The starting design is a 67-residue minibinder that lays two helices against the bacterial transcription termination/antitermination protein NusG.

Target sequence: MKYTTRTLGEMTTPLWFCLRAQPKREHIAAAGLRRQLAIQCFSPRLRFRKPTQRGAGWFVEAMFPGYLFAEFVYGEFHRRVIYSPGVRALVRFGDYVPIMEEDAITVLRRSSADDEVITISPDLEVGDAVQVVEGPFRGLTALVTRLQPPRERVRILLEFLGREVETETPISSVLRTAKPNGRVELG

Starting binder sequence: MKNLPQKIKQGIRRVRYLIRKARRSGGEEREEVEKQIRTAIKIYSFGIDAEIYEYRQELRANGVNLN

Predicted structure:
Amino acid sequence: MKYTTRTLGEMTTPLWFCLRAQPKREHIAAAGLRRQLAIQCFSPRLRFRKPTQRGAGWFVEAMFPGYLFAEFVYGEFHRRVIYSPGVRALVRFGDYVPIMEEDAITVLRRSSADDEVITISPDLEVGDAVQVVEGPFRGLTALVTRLQPPRERVRILLEFLGREVETETPISSVLRTAKPNGRVELG
Amino acid sequence: MKNLPQKIKQGIRRVRYLIRKARRSGGEEREEVEKQIRTAIKIYSFGIDAEIYEYRQELRANGVNLN
Repeated sequence: MKYTTRTLGEMTTPLWFCLRAQPKREHIAAAGLRRQLAIQCFSPRLRFRKPTQRGAGWFVEAMFPGYLFAEFVYGEFHRRVIYSPGVRALVRFGDYVPIMEEDAITVLRRSSADDEVITISPDLEVGDAVQVVEGPFRGLTALVTRLQPPRERVRILLEFLGREVETETPISSVLRTAKPNGRVELG
Repeated sequence: MKNLPQKIKQGIRRVRYLIRKARRSGGEEREEVEKQIRTAIKIYSFGIDAEIYEYRQELRANGVNLN
């Protein structure tokens, strides 16, 4: 057993349960549970940049697609929880209901903002060609000249109005223009 | 098994980000990030088990014998 489980007779105190949620509605379901039943929920999301035809866009996905976590007393809330909009079921393995340790929830919550969103930075290297996707140099191609990982910033070299410009910008303001994954690391 | 490849890709992406953060950290910050890595792996492993269990239940509901 990789995780702690309980049977019905063991669920008389608040516990963290895993709920199956309607895909892409995990956060909305969590918000509904918080608002309607006043129970704690955890439904973290990842935020990242992806290229689009119009440059780059921000994309958000559930960290745990199809699932959310909620803390409640089973006998008091179970029926209301499973009939809440966006909630499909309580996760269980037959008669055994897995529970999440509160420490695990707390640990992951510390890695996110108050809205439970974790922004993922791109993996850049010095010398990478990038396109600037935000700010006054949007649309220009640049070269990475220095990485400043602790500050989540990058120094880039570009040409603007006929002049060579070196500037510092957030890592989230650039996207790598081309790099074949996996070809460099083959043994 | 619905969306299992996507869930694995998301898990890998998150773990790689945390690994990079840990390599840039020291002391108490590194210890905290390492705890986050272990916790994320545990939860993603649980998610995989839940998906496999659900898939097995769907097969049984359609008459497949899994013994």

The first helix makes many of its contacts through polar side chains: Lys7, Gln10, Arg13 and Arg14 meet target residues that include Glu61, Met63, Pro65 and Ile118. The second presents Ile43, Tyr44 and Phe46 to a largely hydrophobic surface around the target's Phe64, Phe69 and Phe93, while its Glu51 and Glu54 pair with the target's Arg20. No measured affinities support what follows; structures and outcomes alike are predictions. Each trial makes one mutation in the working design, the best binder so far, and is judged against it.

With isoleucine in place of Asp49, the prediction is for a worse binder. The aspartate, on the second helix, forms a salt bridge with the target's Lys2 and rests against its Tyr3. Isoleucine cannot keep the charge pair, but the variant has no reliably modelled position on the target, so the cause remains uncertain. Asp49 stays.

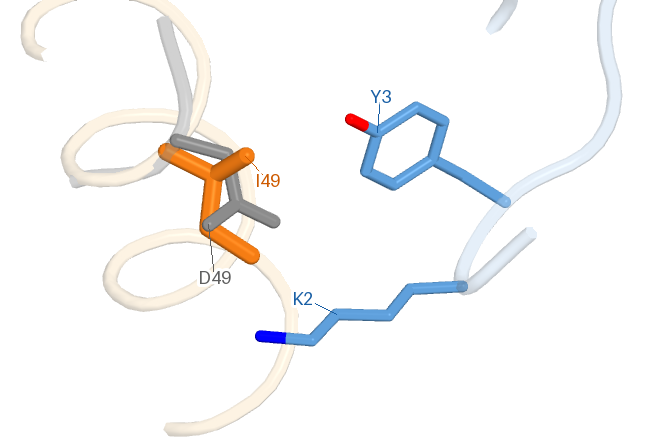
Isoleucine in place of Asp49, laid onto the earlier design's pose, with the old side chain gray, the new one orange, and target residues Lys2 and Tyr3 blue. The close-ups each come from a single predicted structure, whose polar contacts are dashed; only those that persist from model to model count as bonds in the text.

Predicted affinity with histidine in place of Glu51 turns out far lower. The glutamate serves two target residues, making a salt bridge with Arg20 and both hydrogen bonding and packing with Tyr67. The variant cannot be placed with confidence. A mostly uncharged ring is plausibly a poor substitute for a carboxylate beside arginine, and Glu51 is retained.

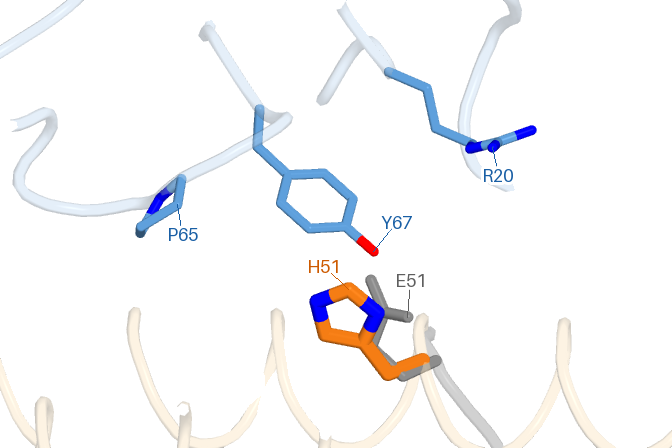
Histidine in place of Glu51, with the target's Arg20, Pro65 and Tyr67.

Applied to the working design, tyrosine in place of Phe46 is predicted to disfavor binding. The phenylalanine lies among the target's Tyr3, Cys18, Val91, Phe93 and Pro98. An added hydroxyl may be hard to accommodate in such nonpolar surroundings, although there is no dependable model of the variant complex to confirm this. The phenylalanine stays.

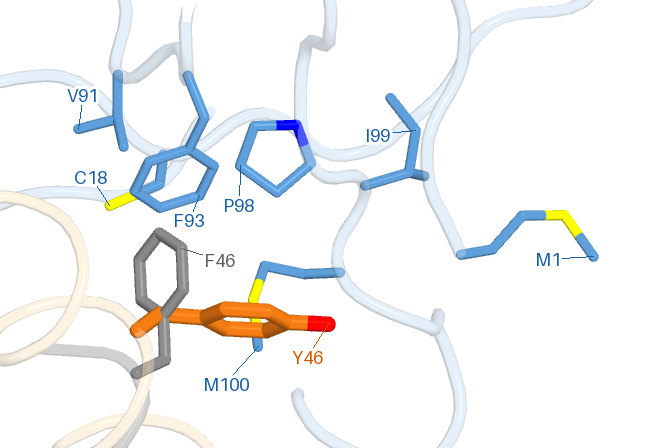
Tyrosine in place of Phe46, among target residues including Cys18, Val91, Phe93 and Pro98.

Leucine in place of Gly47 gives what is expected to be a far better binder. Glycine only grazes the target's Tyr67, whereas leucine packs against both that ring and the target's Phe64. Elsewhere, the binder loses its packing with target Tyr3 and a backbone hydrogen bond to target Arg20, and gains contacts with target Leu46 and Phe93. The likely benefit is that an aliphatic side chain fills a vacancy beside two aromatic rings; leucine also suits a helix better than glycine does. This variant becomes the working design.

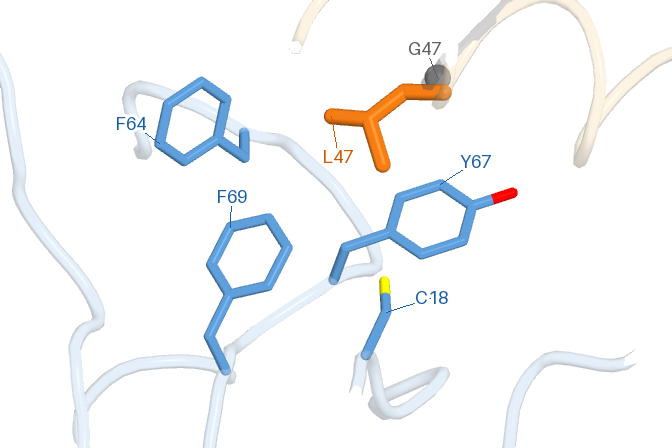
Leucine in place of Gly47, with the target's Cys18, Phe64, Tyr67 and Phe69.

Computed affinity with lysine in place of Arg24 is essentially unchanged. Either side chain reaches from the first helix to the target's Pro149, and both are long and positively charged, which may be why they are interchangeable. The binder's Arg13 loses its salt bridge to target Glu61 without evident net cost. The working design keeps Arg24.

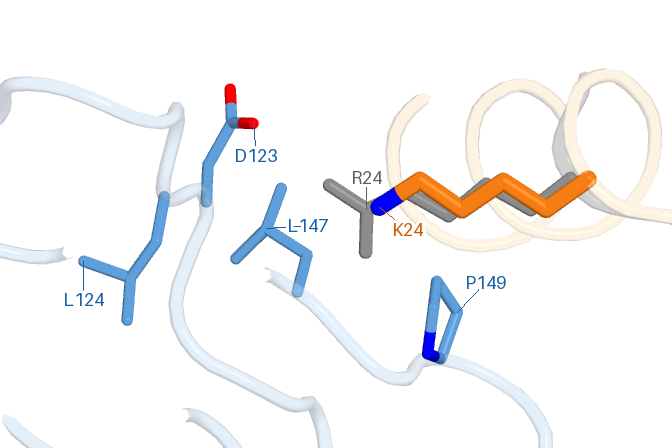
Lysine in place of Arg24, near the target's Asp123, Leu124, Leu147 and Pro149.

Alanine in place of Leu47 disfavors binding in the prediction. Its methyl group still touches the target's Tyr67 but no longer reaches Phe64. Contacts gained elsewhere, including the restored backbone hydrogen bond from binder Ala50 to target Arg20, do not compensate. Since alanine is an excellent helix former, the comparison suggests that leucine contributes through its reach and not simply by steadying the helix. Leu47 remains.

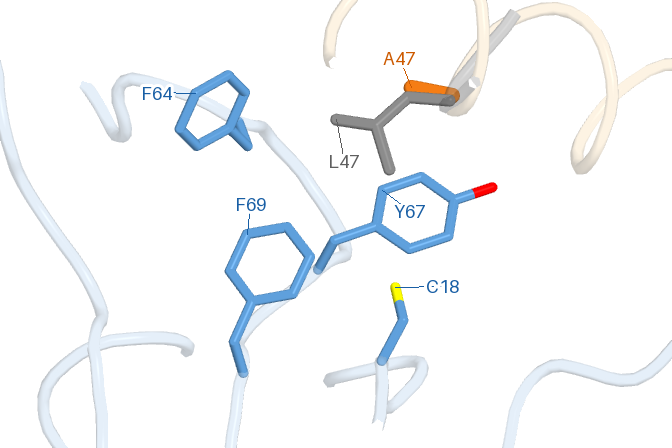
Alanine in place of Leu47, beside the target's Cys18, Phe64, Tyr67 and Phe69.

Alanine in place of Tyr53 is, by prediction, probably a neutral change. The tyrosine, late in the second helix, leans on the target's Phe93 and hydrogen bonds to the backbone of its Gly94. Alanine keeps the first contact and loses the second, while several first-helix contacts rearrange. The ring and its hydrogen bond appear dispensable, but the mutation offers no advantage and is not adopted.

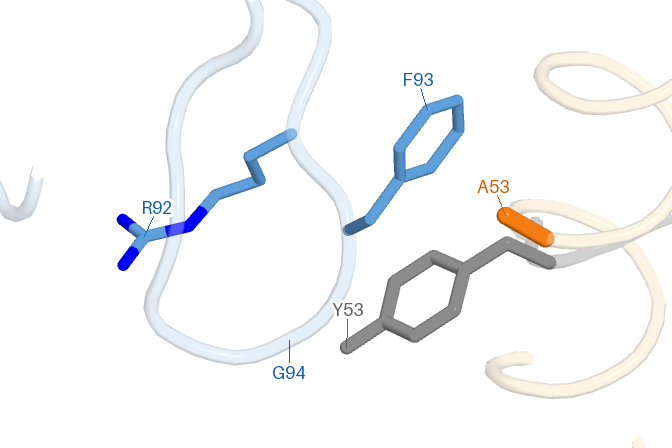
Alanine in place of Tyr53, with the target's Arg92, Phe93 and Gly94.

Modelled affinity with phenylalanine in place of Arg14 turns out higher. The arginine, on the first helix, lies against the target's Leu46, Met63 and Ile118 and hydrogen bonds to its Ser111. Phenylalanine keeps those hydrophobic neighbors, trades the hydrogen bond for packing, and also reaches target Leu108. This patch probably suits a nonpolar ring better than a charged group that is costly to strip of water. Nearby, target Glu61 loses its salt bridge with binder Arg13 and gains a hydrogen bond from binder Gln6. Phe14 joins Leu47 in the working design.

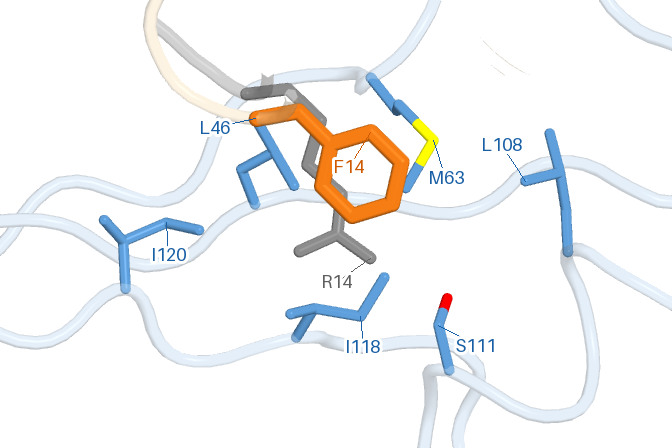
Phenylalanine in place of Arg14, among the target's Leu46, Met63, Leu108, Ser111, Ile118 and Ile120.

Applied to this working design, isoleucine in place of Tyr44 is computed to be neutral for binding. The tyrosine packs against the target's Met63 and Phe64 and hydrogen bonds to the Met63 backbone, while isoleucine merely brushes Phe64. First-helix contacts are both gained and lost, but they do not clearly explain why so much can be given up at no apparent cost. Tyr44 is kept.

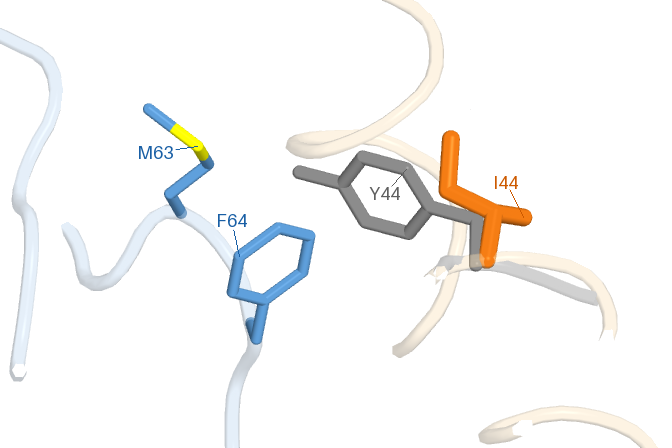
Isoleucine in place of Tyr44, beside the target's Met63 and Phe64.

Methionine in place of Asp49 is expected to make little difference to binding. In the present working design the aspartate no longer pairs with the target's Lys2 and only skims its Phe93. Methionine does the same, so its longer, nonpolar chain seems to find little surface to cover. The mutation is set aside.

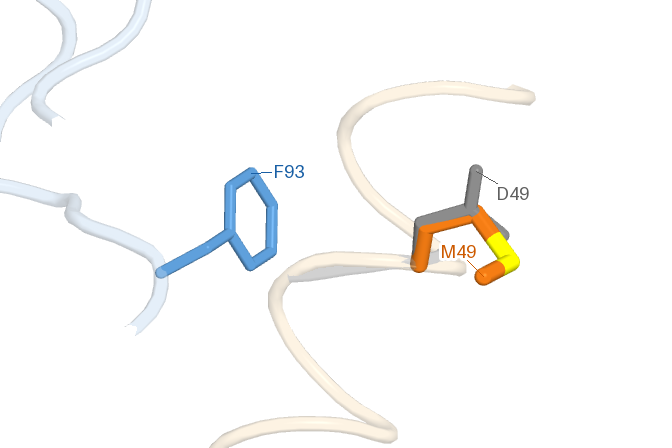
Methionine in place of Asp49, with the target's Phe93.

With tryptophan in place of Asp49, predicted affinity comes out about the same. Even this large ring makes only glancing contact with the target's Phe93, and the binder's Ala50 loses its contact with target Tyr67. An aromatic neighbor apparently does not ensure useful packing, and the working design is unchanged.

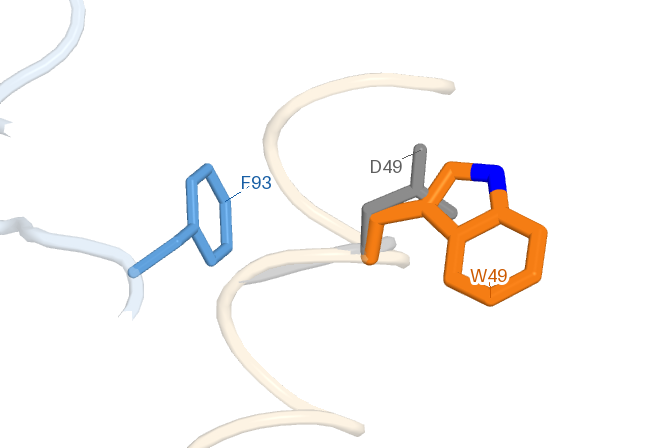
Tryptophan in place of Asp49, with the target's Phe93.

Glutamate in place of Asp49 neither favors nor disfavors modelled binding. It preserves the charge and, being one methylene longer, comes to rest against the target's Phe93. The position appears tolerant in this setting, and aspartate stays. Isoleucine was tested in the starting design, so its penalty could reflect the different contacts there or the poor fit of a beta-branched residue in a helix.

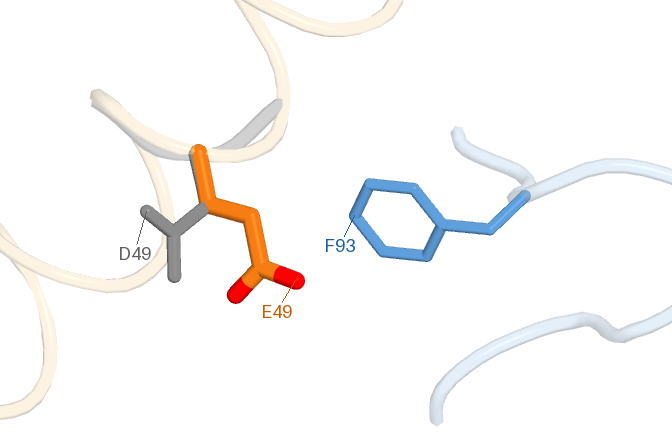
Glutamate in place of Asp49, with the target's Phe93.

For glutamate in place of Lys7, the prediction is a roughly neutral change. The lysine hydrogen bonds to the backbone of target Pro65 and packs against that residue and target Tyr67. Glutamate retains only the Tyr67 contact, but the binder's Asn3 picks up a hydrogen bond to the Pro65 backbone, which may cushion the loss. Lys7 is retained.

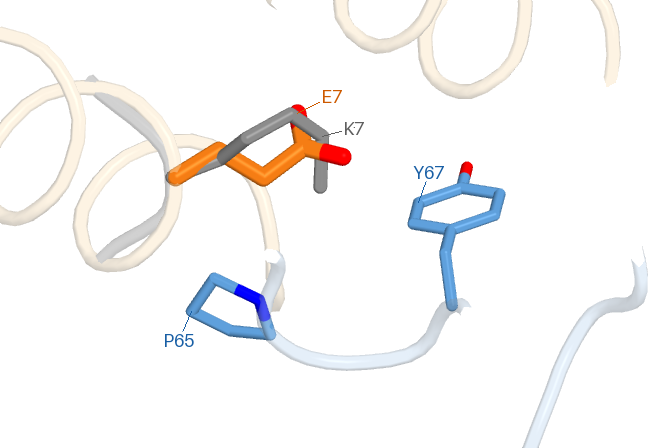
Glutamate in place of Lys7, near the target's Pro65 and Tyr67.

Computed affinity with valine in place of Ala50 stays about level. Alanine already touches the target's Tyr67 and Phe93 from the second helix, and valine extends the contact to its Val91. The extra packing may be offset by valine's weaker preference for helices, though the contacts alone do not settle this. Ala50 remains.

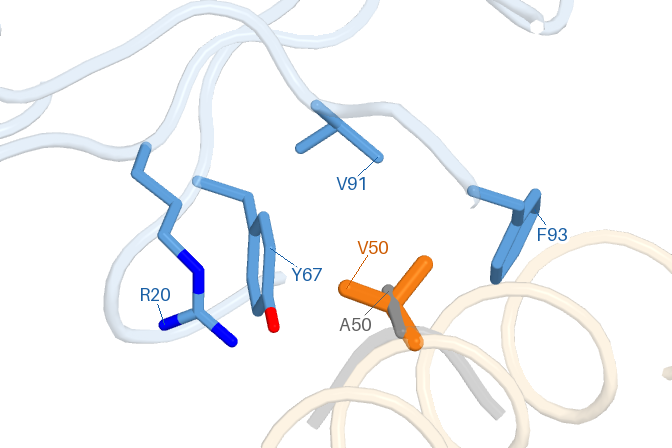
Valine in place of Ala50, among the target's Arg20, Tyr67, Val91 and Phe93.

Introduced into the working design, tryptophan in place of Arg16 is predicted to leave binding much as it is. The arginine contacts the target's Val184 and hydrogen bonds to its backbone. Tryptophan instead meets the target's Ala178, Lys179 and Pro180, while the binder's Arg13 loses much of its packing. One set of contacts near the target's C-terminus seems to be traded for another of similar worth, and the mutation is not carried forward.

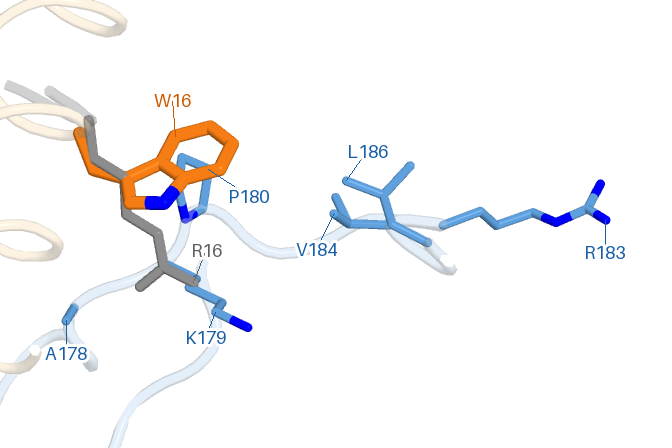
Tryptophan in place of Arg16, with target residues including Ala178, Lys179, Pro180 and Val184.

Lysine in place of Glu32 is probably neutral for binding, as modelled. The glutamate, early in the second helix, forms a salt bridge with the target's Arg110, whereas lysine finds no lasting partner. That even a charge reversal is tolerated suggests a peripheral ion pair, whose partners are about as well served by water. Glu32 stays.

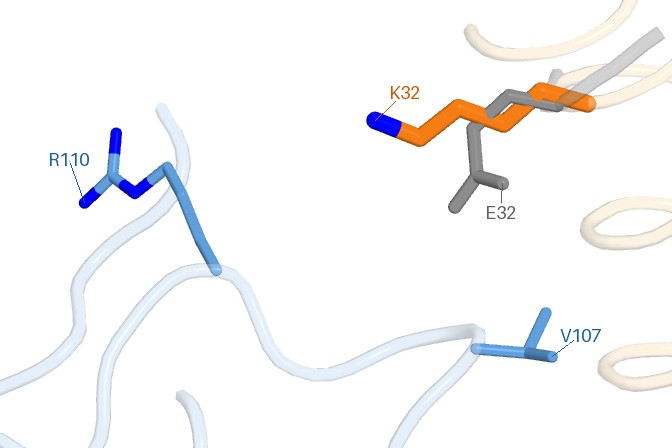
Lysine in place of Glu32, near the target's Val107 and Arg110.

The best design of the series carries leucine in place of Gly47 and phenylalanine in place of Arg14. It is predicted to bind far better than the starting design, and its interface is modelled with confidence.

Final binder sequence: MKNLPQKIKQGIRFVRYLIRKARRSGGEEREEVEKQIRTAIKIYSFLIDAEIYEYRQELRANGVNLN

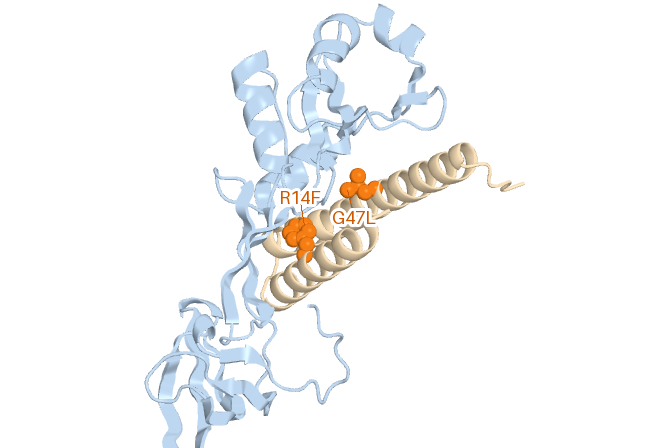
The whole final complex, with the target pale blue, the binder pale orange, and the binder's changed side chains, Phe14 and Leu47, as orange spheres.

Against NusG, the predictions favor a binder that brings well-fitted nonpolar side chains to two patches. On the second helix, position 47 does best with leucine, long enough to reach both Phe64 and Tyr67 of the target, and position 46 prefers phenylalanine against the target's Cys18, Phe93 and Pro98. The binder's Ile43 packs alongside them, although no trial tests it. On the first helix, position 14 favors an aromatic ring over arginine among the target's Leu46, Met63, Leu108 and Ile118. The clearest polar preference is for glutamate at position 51, which hydrogen bonds to target Tyr67 in both the starting and final designs.

The predictions argue against glycine or alanine at binder position 47, tyrosine at 46, histidine at 51 and, at least in the starting design, isoleucine at 49. Position 49 otherwise accepts varied side chains, and positions 7, 16, 24, 32, 44, 50 and 53 each tolerate the one alternative tried. Added bulk or altered charge at those sites brings no computed gain, so the predictions put hydrophobic fit at 14, 46 and 47 first, with the carboxylate at 51 left in place.